Target, the UPF0250 protein SO_1163 from Gammaproteobacteria: MLNTKFDELMEFPCAFPFKVVGDAHETLTDRVVAVVQKHAPGDYSPTVKASSKGSYYSVTIRVTVTSKDHIETLYTELANIEGVRRVL

Starting design, an 87-residue minibinder: GPPPSPKKLRRIAVIAAIMAEFFIRKFLEYLERKDGRSYSKEEKRRAFAEFLADVKEAFGDEDDEEDRLLISLFLILARKLIKRLLQ

Co-folded model of the target and the binder:
């Protein structure tokens, strides 16, 4: 059912804003960056903030991606991080 | 602030669509693996609403205009797509 051709609508390489929801723990952002560095080496300045109710930290990290498969790899690996609850 | 250009709006919409596609795919995989049980349409709708509530809590108050628009479009698209898939 989700037969999309969104990679045909995107020009690669492009900056993609990965958004991660995780436990409010001081190491969350470092763990996110470590995963991103493994699959897209670079210099990163992620945005981190406490959620509106204080239940979570939210992390936004802009990563230059080269294909839809690259996006999917990052989504999968970010979702596997201990303490990550959601990835958008 | 000034409205985003048409090119910027199209890019934001494409990104939101990709986010919605991945989010729903991960949600359906979660349901398949969780307990091995079958879920009713209503149980699936309720579980998805809980997934979206996490997103709204985490990203519902973005300061950046582009991110606010992106999250808004993501929520609209995710809700429309899940409704269609669960009909």
């Amino acid at each position: 059912m989700l037969n999309t051709k969104f990679d045909e609508l995107m020009e690669f390489p492009c900056a993609f804003p990965f958004k991660v929801v995780g436990d409010a723990h001081e190491t969350l952002t470092d763990r996110v960056v470590a995963v991103v560095q493994k699959h897209a080496p670079g210099d990163y300045s992620p945005t981190v903030k406490a959620s509106s109710k204080g239940s979570y930290y939210s992390v936004t990290i802009r990563v230059t991606v080269t294909s839809k498969d690259h996006i999917e790899t990052l989504y999968t690996e970010l979702a596997n991080i201990e303490g990550v609850r959601r990835v958008l | 602030g000034p409205p985003p250009s048409p090119k910027k709006l199209r890019r934001i919409a494409v990104i939101a669509a990709i986010m919605a596609e991945f989010f729903i795919r991960k949600f359906l995989e979660y349901l398949e693996r969780k307990d091995g049980r079958s879920y009713s349409k209503e149980e699936k709708r309720r579980a998805f609403a809980e997934f979206l509530a996490d997103v709204k809590e985490a990203f519902g108050d973005e300061d950046d205009e582009e991110d606010r628009l992106l999250i808004s479009l993501f929520l609209i698209l995710a809700r429309k797509l899940i409704k269609r898939l669960l009909q």

The site spanned a helical region and a β-sheet of the target. The helical side offered the hydrophobic Phe6, Leu9 and Tyr75, with Leu2 and Met10 in adjoining loops. The strands presented Phe16, Pro17, Val21, Tyr56 and Leu88 among the basic Lys19, Lys49, Arg62, Arg85 and Arg86. The binder met this surface with three helices and a loop. All structures and effects on binding were computed rather than measured, with each ranking reflecting how favorably the predicted interface was assessed.

Each variant was compared with the working design, initially the starting sequence. Substituted residues always belong to the binder, and their contact partners to the target.

## Variant 1: Ile18Val and Glu57Ser

Ile18, in the binder's first helix, rested against target Phe6, Met10 and Phe16. Glu57, in the second, hydrogen-bonded to the target's Ser51–Ser55 loop. The variant ranked about level with the working design, which was retained. Val18 kept the same partners, whereas Ser57 made no lasting contact, suggesting that the bonds to this loop were dispensable.

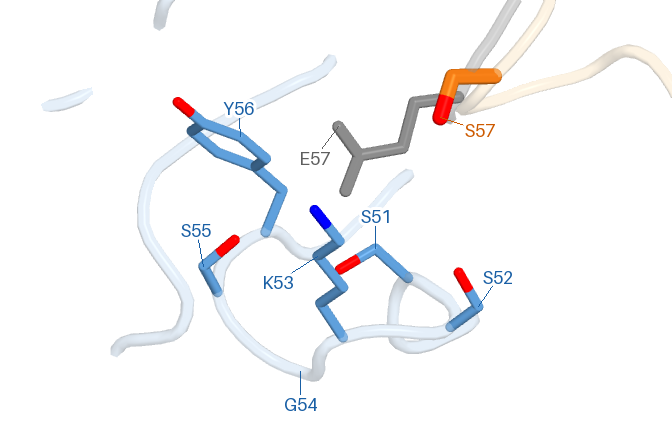
Glu57Ser beside target residues Ser51 to Tyr56, with the old side chain in gray, the new one in orange and the target in blue. Each close-up shows one of several predicted models, with close polar atoms joined by dashes; a bond that most other predictions lack is treated as absent in the text.

## Variant 2: Phe23Tyr and Phe59Tyr

Phe23, in the first helix, lay against target Arg86, while Phe59, in the second, covered Lys19, Val20, Val21, Ser58 and Leu88. With both replaced, the design ranked far lower. Tyr23 added contact with Leu88, and Tyr59 hydrogen-bonded to the backbone of Lys19 and Arg86. Either hydroxyl may have been awkward to bury against the sheet, despite the new bonds.

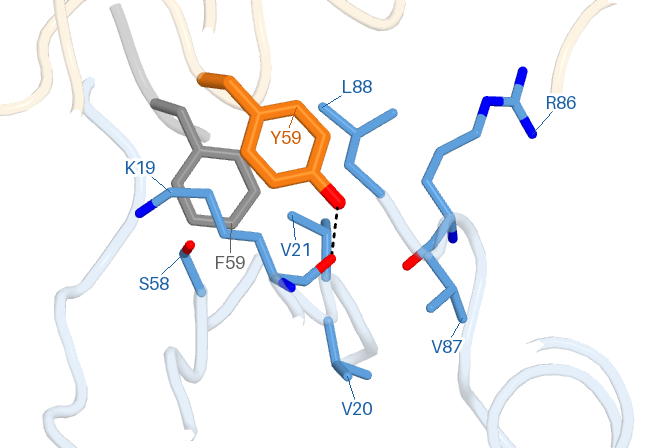
Phe59Tyr with target Lys19, Val21, Ser58, Arg86 and Leu88.

## Variant 3: Ala17Gly, Ile24Pro and Phe59Asn

In the first helix, Ala17 touched target Phe6 and Ile24 touched Leu2; Phe59 lay on the sheet. This combination ranked far lower. Gly17 and Pro24 lost their partners, and Asn59 traded broad nonpolar contact for a hydrogen bond to Ser58. Glycine and proline both tend to destabilize helices, so any of the substitutions could have contributed.

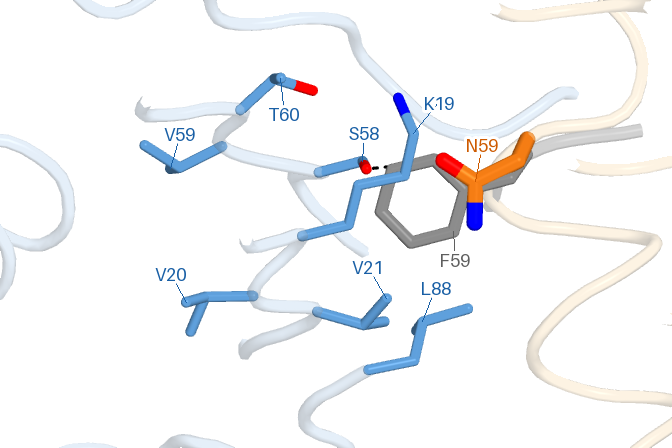
Phe59Asn with target Lys19, Val21, Ser58 and Leu88.

## Variant 4: Phe23Tyr and Glu57Gln

Phe23 had contacted target Arg86, and Glu57 the loop around Ser52. The ranking fell steeply. Tyr23 moved onto Val87 and Leu88, bonding to the Val87 backbone, while Gln57 only grazed Tyr56. Because losing the loop contacts had been tolerated in variant 1, the tyrosine shared with variant 2 was the likelier cause, although it was never tested alone.

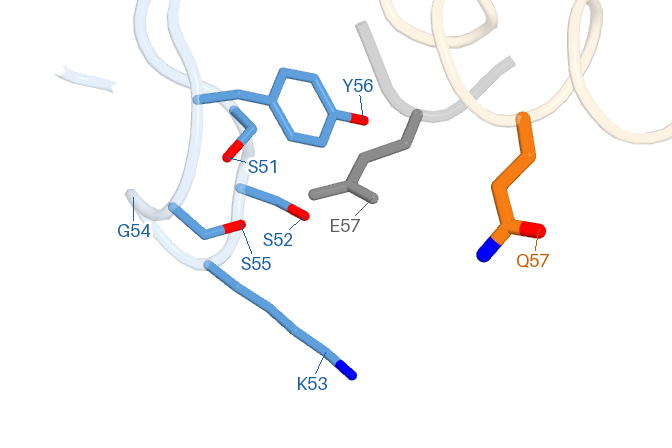
Glu57Gln beside target residues Ser51 to Tyr56.

## Variant 5: Ile15Leu, Glu21Asp and Phe59Leu

Ile15, in the first helix, sat against target Phe16 and Pro17. Glu21 touched Leu2 and hydrogen-bonded to Thr4, and Phe59 spanned the strands. The variant ranked well below the working design. Leu15 kept its partners, but the shorter Asp21 lost Thr4 and Leu59 reached only Lys19. Thinning the contacts on both sides of the site at once may have been costly.

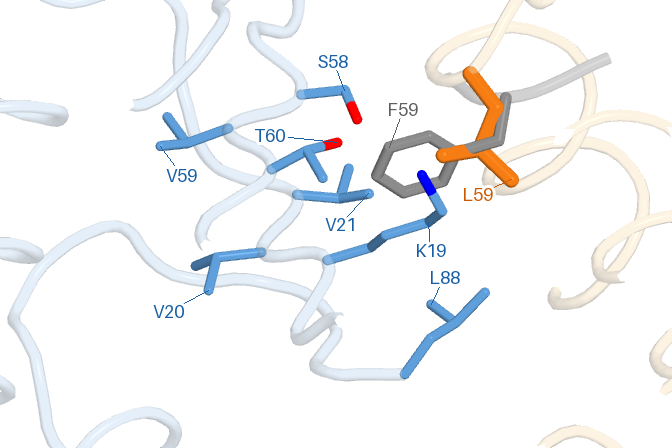
Phe59Leu with target Lys19, Val21, Ser58 and Leu88.

## Variant 6: Ala58Val, Asp67Leu and Leu85Arg

Ala58, in the second helix, touched target Val21 and bonded through its backbone to Ser58. In the third helix, Asp67 formed salt bridges with Lys19 and Arg62, and Leu85 touched Met1 and Leu2. Together these substitutions ranked far lower. Val58 met Val21 and Arg86, Leu67 met Pro17, and the binder's Arg85 found no stable partner. Removing an acid from a basic surface, losing a nonpolar contact and crowding the sheet with valine were all plausible causes.

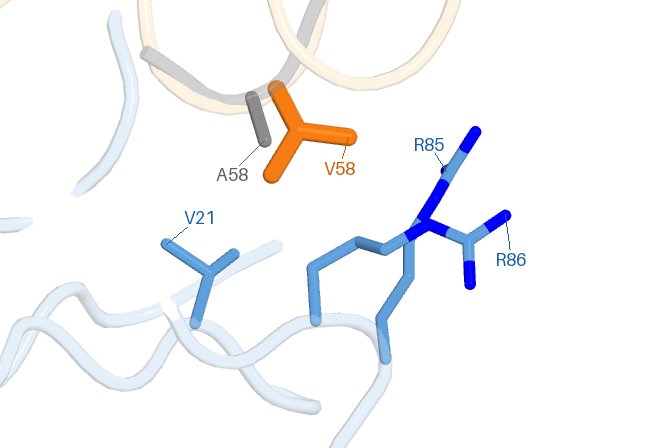
Ala58Val with target Val21, Arg85 and Arg86, the old binder being overlaid on the new pose.

## Variant 7: Phe59Leu, Glu62Gln and Leu81Lys

Phe59 covered the sheet, the loop residue Glu62 paired with target Lys49, and Leu81 in the third helix touched Leu2. The resulting design ranked lower. Leu59 contacted only Val21, Gln62 hydrogen-bonded to Lys19, and Lys81 left the interface. The binder's Asp63 took over the pairing with Lys49, so reduced nonpolar contact seemed a likelier explanation than the lost charge.

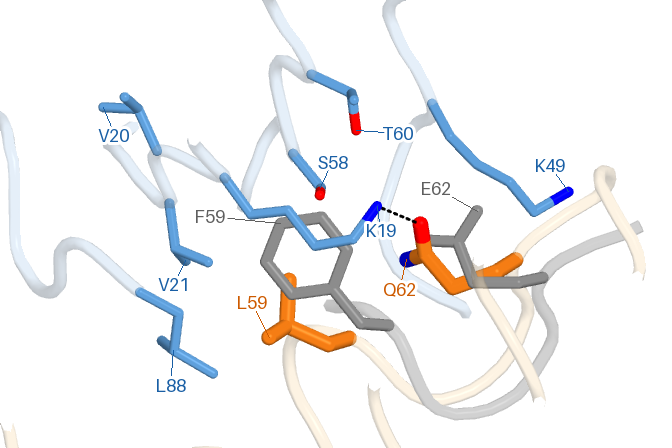
Phe59Leu and Glu62Gln with target Lys19, Val21, Lys49 and Leu88.

## Variant 8: Ala17Leu and Glu62Gln

Ala17 had touched target Phe6, and Glu62 had paired with Lys49. The ranking was essentially unchanged, and the starting sequence remained the working design. Leu17 stayed on Phe6, Gln62 bonded to Lys19, and binder Asp63 again engaged Lys49. Neighboring acids in this loop could apparently substitute for one another.

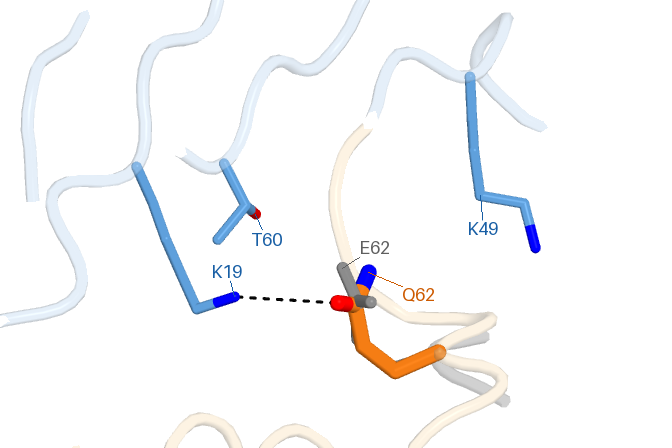
Glu62Gln with target Lys19, Lys49 and Thr60.

## Variant 9: Met19Arg, Asp54Ile and Ile71Leu

Met19, in the first helix, touched target Pro17, Lys19 and Leu88. Asp54, in the second, hydrogen-bonded to Tyr56 and formed salt bridges with Arg85 and Arg86, while the binder's Ile71, in the third, touched Lys19. This variant ranked higher and became the working design.

Arg19 kept contact with Leu88 and hydrogen-bonded to the Pro17 backbone. Ile54 lay against Tyr56, Arg85 and Arg86, and Leu71 had no persistent partner. Elsewhere, binder Phe51 gained a backbone hydrogen bond to Arg86, and Val55 came against the same residue. Arginine has a nonpolar stem, so covering those stems and the tyrosine ring may have been worth more than exposed salt bridges. The contribution of each substitution was not isolated.

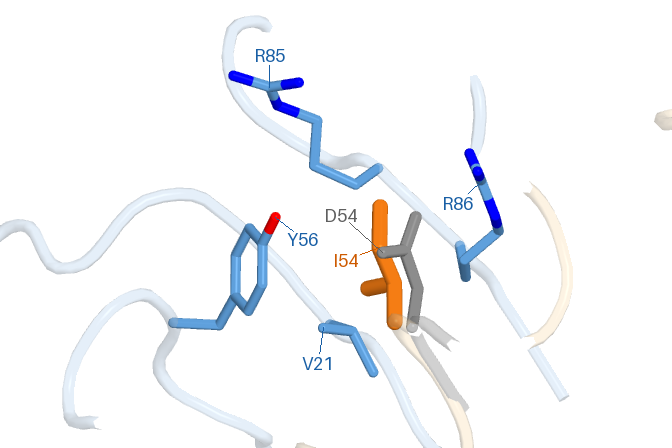
Asp54Ile with target Val21, Tyr56, Arg85 and Arg86.

## Variant 10: Lys26Gln and Phe59Leu

Lys26, in the first helix, only brushed target Ala79, whereas Phe59 contacted Lys19, Val21, Ser58 and Leu88. The pair ranked higher, and both were carried into the working design. Gln26 lay against Val87 and hydrogen-bonded to its backbone, while Leu59 touched only Lys19. A neutral amide suits an exposed strand backbone, and it also removed a positive charge near a basic surface. Leu59 had appeared in the lower-ranking variants 5 and 7, so either its effect depended on context or the accompanying substitutions governed those outcomes and this one.

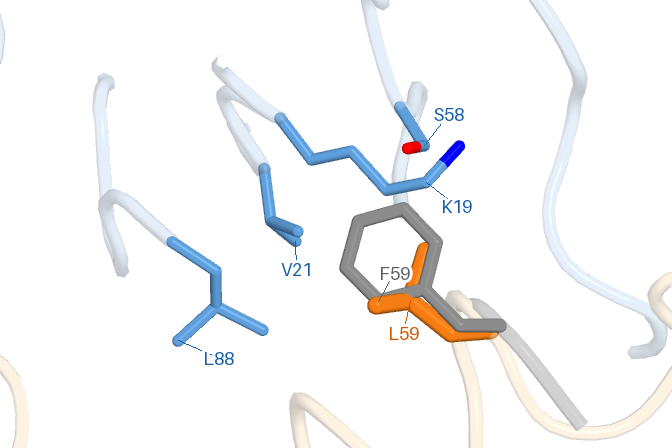
Phe59Leu with target Lys19, Val21, Ser58 and Leu88.

## Variant 11: Ile15Thr, Phe22Ala and Ala49Glu

Ile15 touched target Phe16 and Pro17, and Phe22, also in the first helix, lay among Phe6, Ile71, Glu72 and Tyr75. Ala49, in the second helix, had no regular partner. The variant ranked about the same and was not adopted. Thr15 preserved its contacts, Ala22 kept only Tyr75, and Glu49 stayed clear of the target. The contacts did not readily explain why losing so large a ring was tolerated.

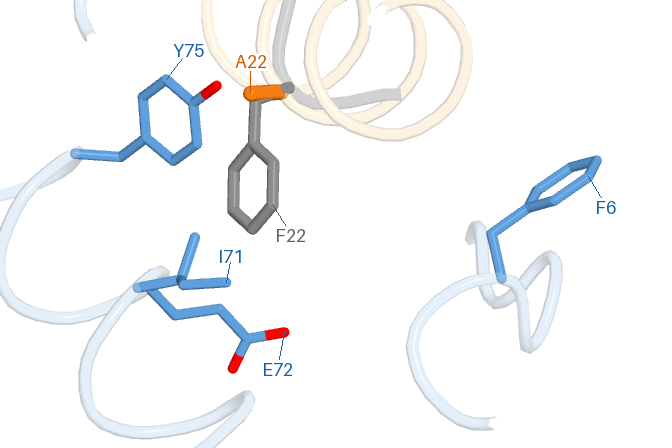
Phe22Ala with target Phe6, Ile71, Glu72 and Tyr75.

## Variant 12: Ile18Val and Glu21Ile

Ile18 now contacted target Phe6, Met10, Phe16 and Tyr75, and Glu21 lay against Leu2 and Thr4. Replacing both left the ranking much as it was. Val18 lost Tyr75, while Ile21 touched Thr4 and Phe6. Valine probably still filled enough of the hydrophobic patch, and position 21 appeared not to need a charge.

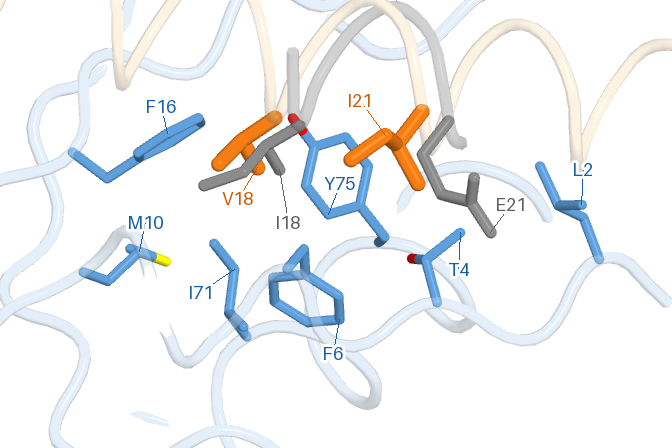
Ile18Val and Glu21Ile with target Leu2, Thr4, Phe6, Met10, Phe16 and Tyr75.

## Variant 13: Ala17Leu and Glu21Ile

Ala17 had no consistent partner in the working design, and Glu21 touched target Leu2 and Thr4. This variant ranked neither appreciably higher nor lower. Leu17 merely grazed Leu9, and Ile21 contacted Leu2. The added hydrophobic bulk seemed to find little surface to bury here.

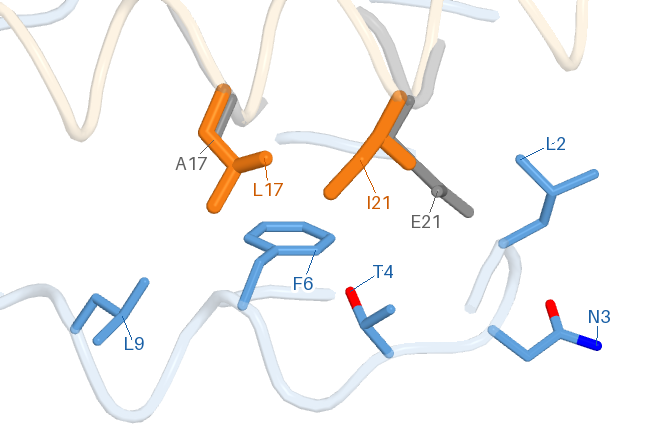
Glu21Ile and Ala17Leu with target Leu2, Thr4, Phe6 and Leu9.

## Variant 14: Ile18Val and Leu85Val

Ile18 occupied the patch around target Phe6 and Phe16, and Leu85 touched Leu2. The ranking held roughly steady. Val18 retained Phe6, Phe16 and Tyr75 but lost Met10, and Val85 made only marginal contact with Leu2. Close contact from position 85 therefore seemed unnecessary, which cast doubt on its loss as the explanation for variant 6.

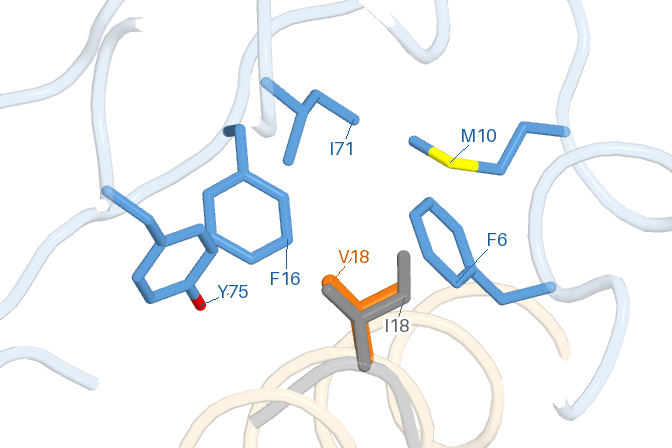
Ile18Val with target Phe6, Met10, Phe16 and Tyr75.

## Variant 15: Gln26Arg, Leu59Ile and Phe74Ile

Gln26 bonded to the backbone of target Val87, Leu59 touched Lys19, and Phe74, in the third helix, lay against Leu88. The variant ranked far lower. Arg26 turned to Tyr75, Ile59 scarcely reached Leu88, and Ile74 lost contact altogether. All three substitutions loosened contact with the sheet, particularly around the target's C-terminal strand, which probably accounted for the fall, though their shares could not be separated.

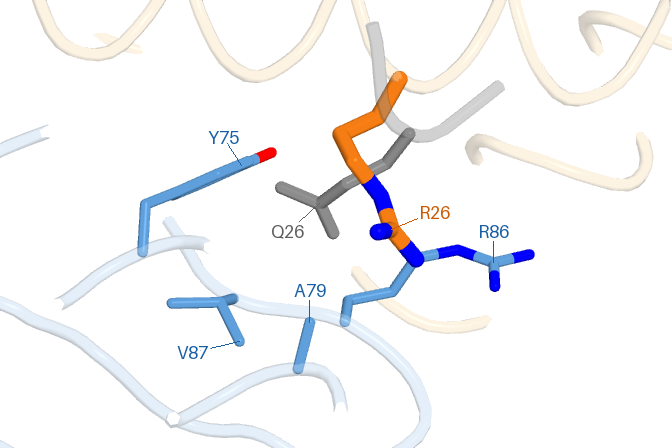
Gln26Arg with target Tyr75, Ala79, Arg86 and Val87.

## Variant 16: Glu21Ile and Ile24Val

Both Glu21 and Ile24 touched target Leu2, with Glu21 also reaching Thr4. The new design ranked on a par with the working design. Ile21 skimmed Leu2 and Phe6, and Val24 skimmed Leu2. The binder's Arg25 came against Leu2 and may have compensated.

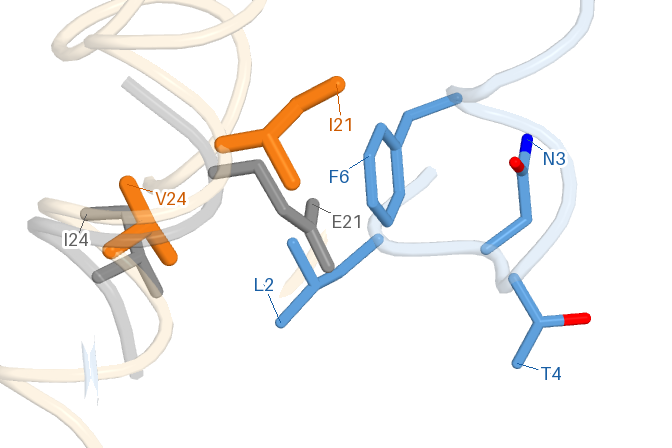
Glu21Ile and Ile24Val with target Leu2, Asn3, Thr4 and Phe6.

## Variant 17: Ile18Val and Ile24Val

Ile18 lay among target Phe6, Met10, Phe16 and Tyr75, and Ile24 against Leu2. Shortening both made no clear difference to the ranking. Val18 gave up only Tyr75, and Val24 kept Leu2. At these positions, nonpolar character appeared to matter more than one additional carbon.

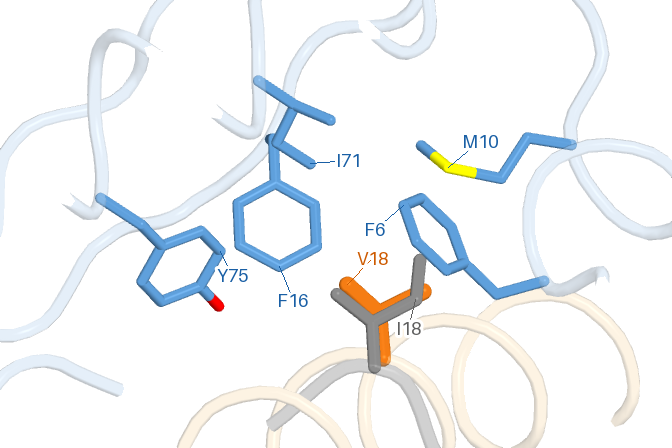
Ile18Val with target Phe6, Met10, Phe16 and Tyr75.

## Variant 18: Val14Ile and Glu21Ile

Val14, in the first helix, touched target Leu9 and Met10, while Glu21 touched Leu2 and Thr4. The variant ranked comparably and was not carried forward. Ile14 kept only Leu9 and Ile21 only Thr4, so the larger hydrophobic surface apparently brought no additional contact.

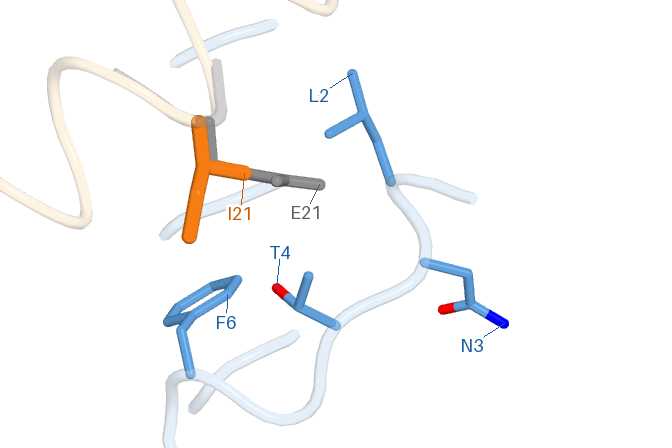
Glu21Ile with target Leu2, Asn3, Thr4 and Phe6.

## The resulting design and the target's preferences

The best design overall was variant 10, carrying Met19Arg, Lys26Gln, Asp54Ile, Phe59Leu and Ile71Leu. It ranked above the starting design, and its interface was predicted with confidence.

Final sequence: GPPPSPKKLRRIAVIAAIRAEFFIRQFLEYLERKDGRSYSKEEKRRAFAEFLAIVKEALGDEDDEEDRLLLSLFLILARKLIKRLLQ

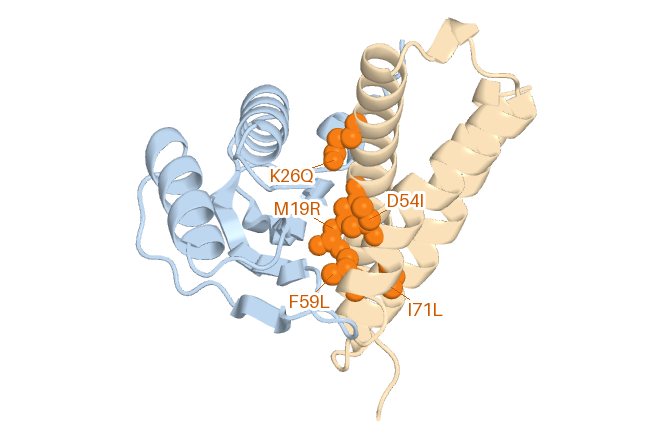
The final complex, with the target in pale blue, the binder in pale orange and the side chains that differ from the start as orange spheres.

The predictions favored a binder fitted closely to the target's sheet and C-terminal strand. The preferred arrangement placed nonpolar Ile54 against target Tyr56, Arg85 and Arg86, and Phe23, Val55 and Phe74 around Leu88. Small Ala58 sat on Val21, and Leu59 and acidic Asp67 met Lys19. Arg19 and Gln26 supplied hydrogen bonds to the backbone of Pro17 and Val87. Since substitutions arrived together, the evidence supported these residues as a set.

On the helical side, the first helix covered target Leu2, Phe6, Leu9, Met10, Phe16 and Tyr75, chiefly through binder positions 14, 15, 18, 22 and 24. Modest, mostly nonpolar side chains sufficed there, and extra bulk brought no predicted gain. Position 21 accepted glutamate or isoleucine, and the polar contacts of positions 57 and 62 appeared replaceable in the starting design.

The predictions disfavored combinations containing tyrosine at position 23, tyrosine or asparagine at 59, or glycine and proline within the first helix. The same held for those that removed the acid at 67, put basic residues at 81 or 85, or gave up Gln26, Leu59 and Phe74 together. New hydrogen bonds appeared in both higher- and lower-ranking variants, so the more promising ones were those added while the sheet remained well covered by nonpolar side chains.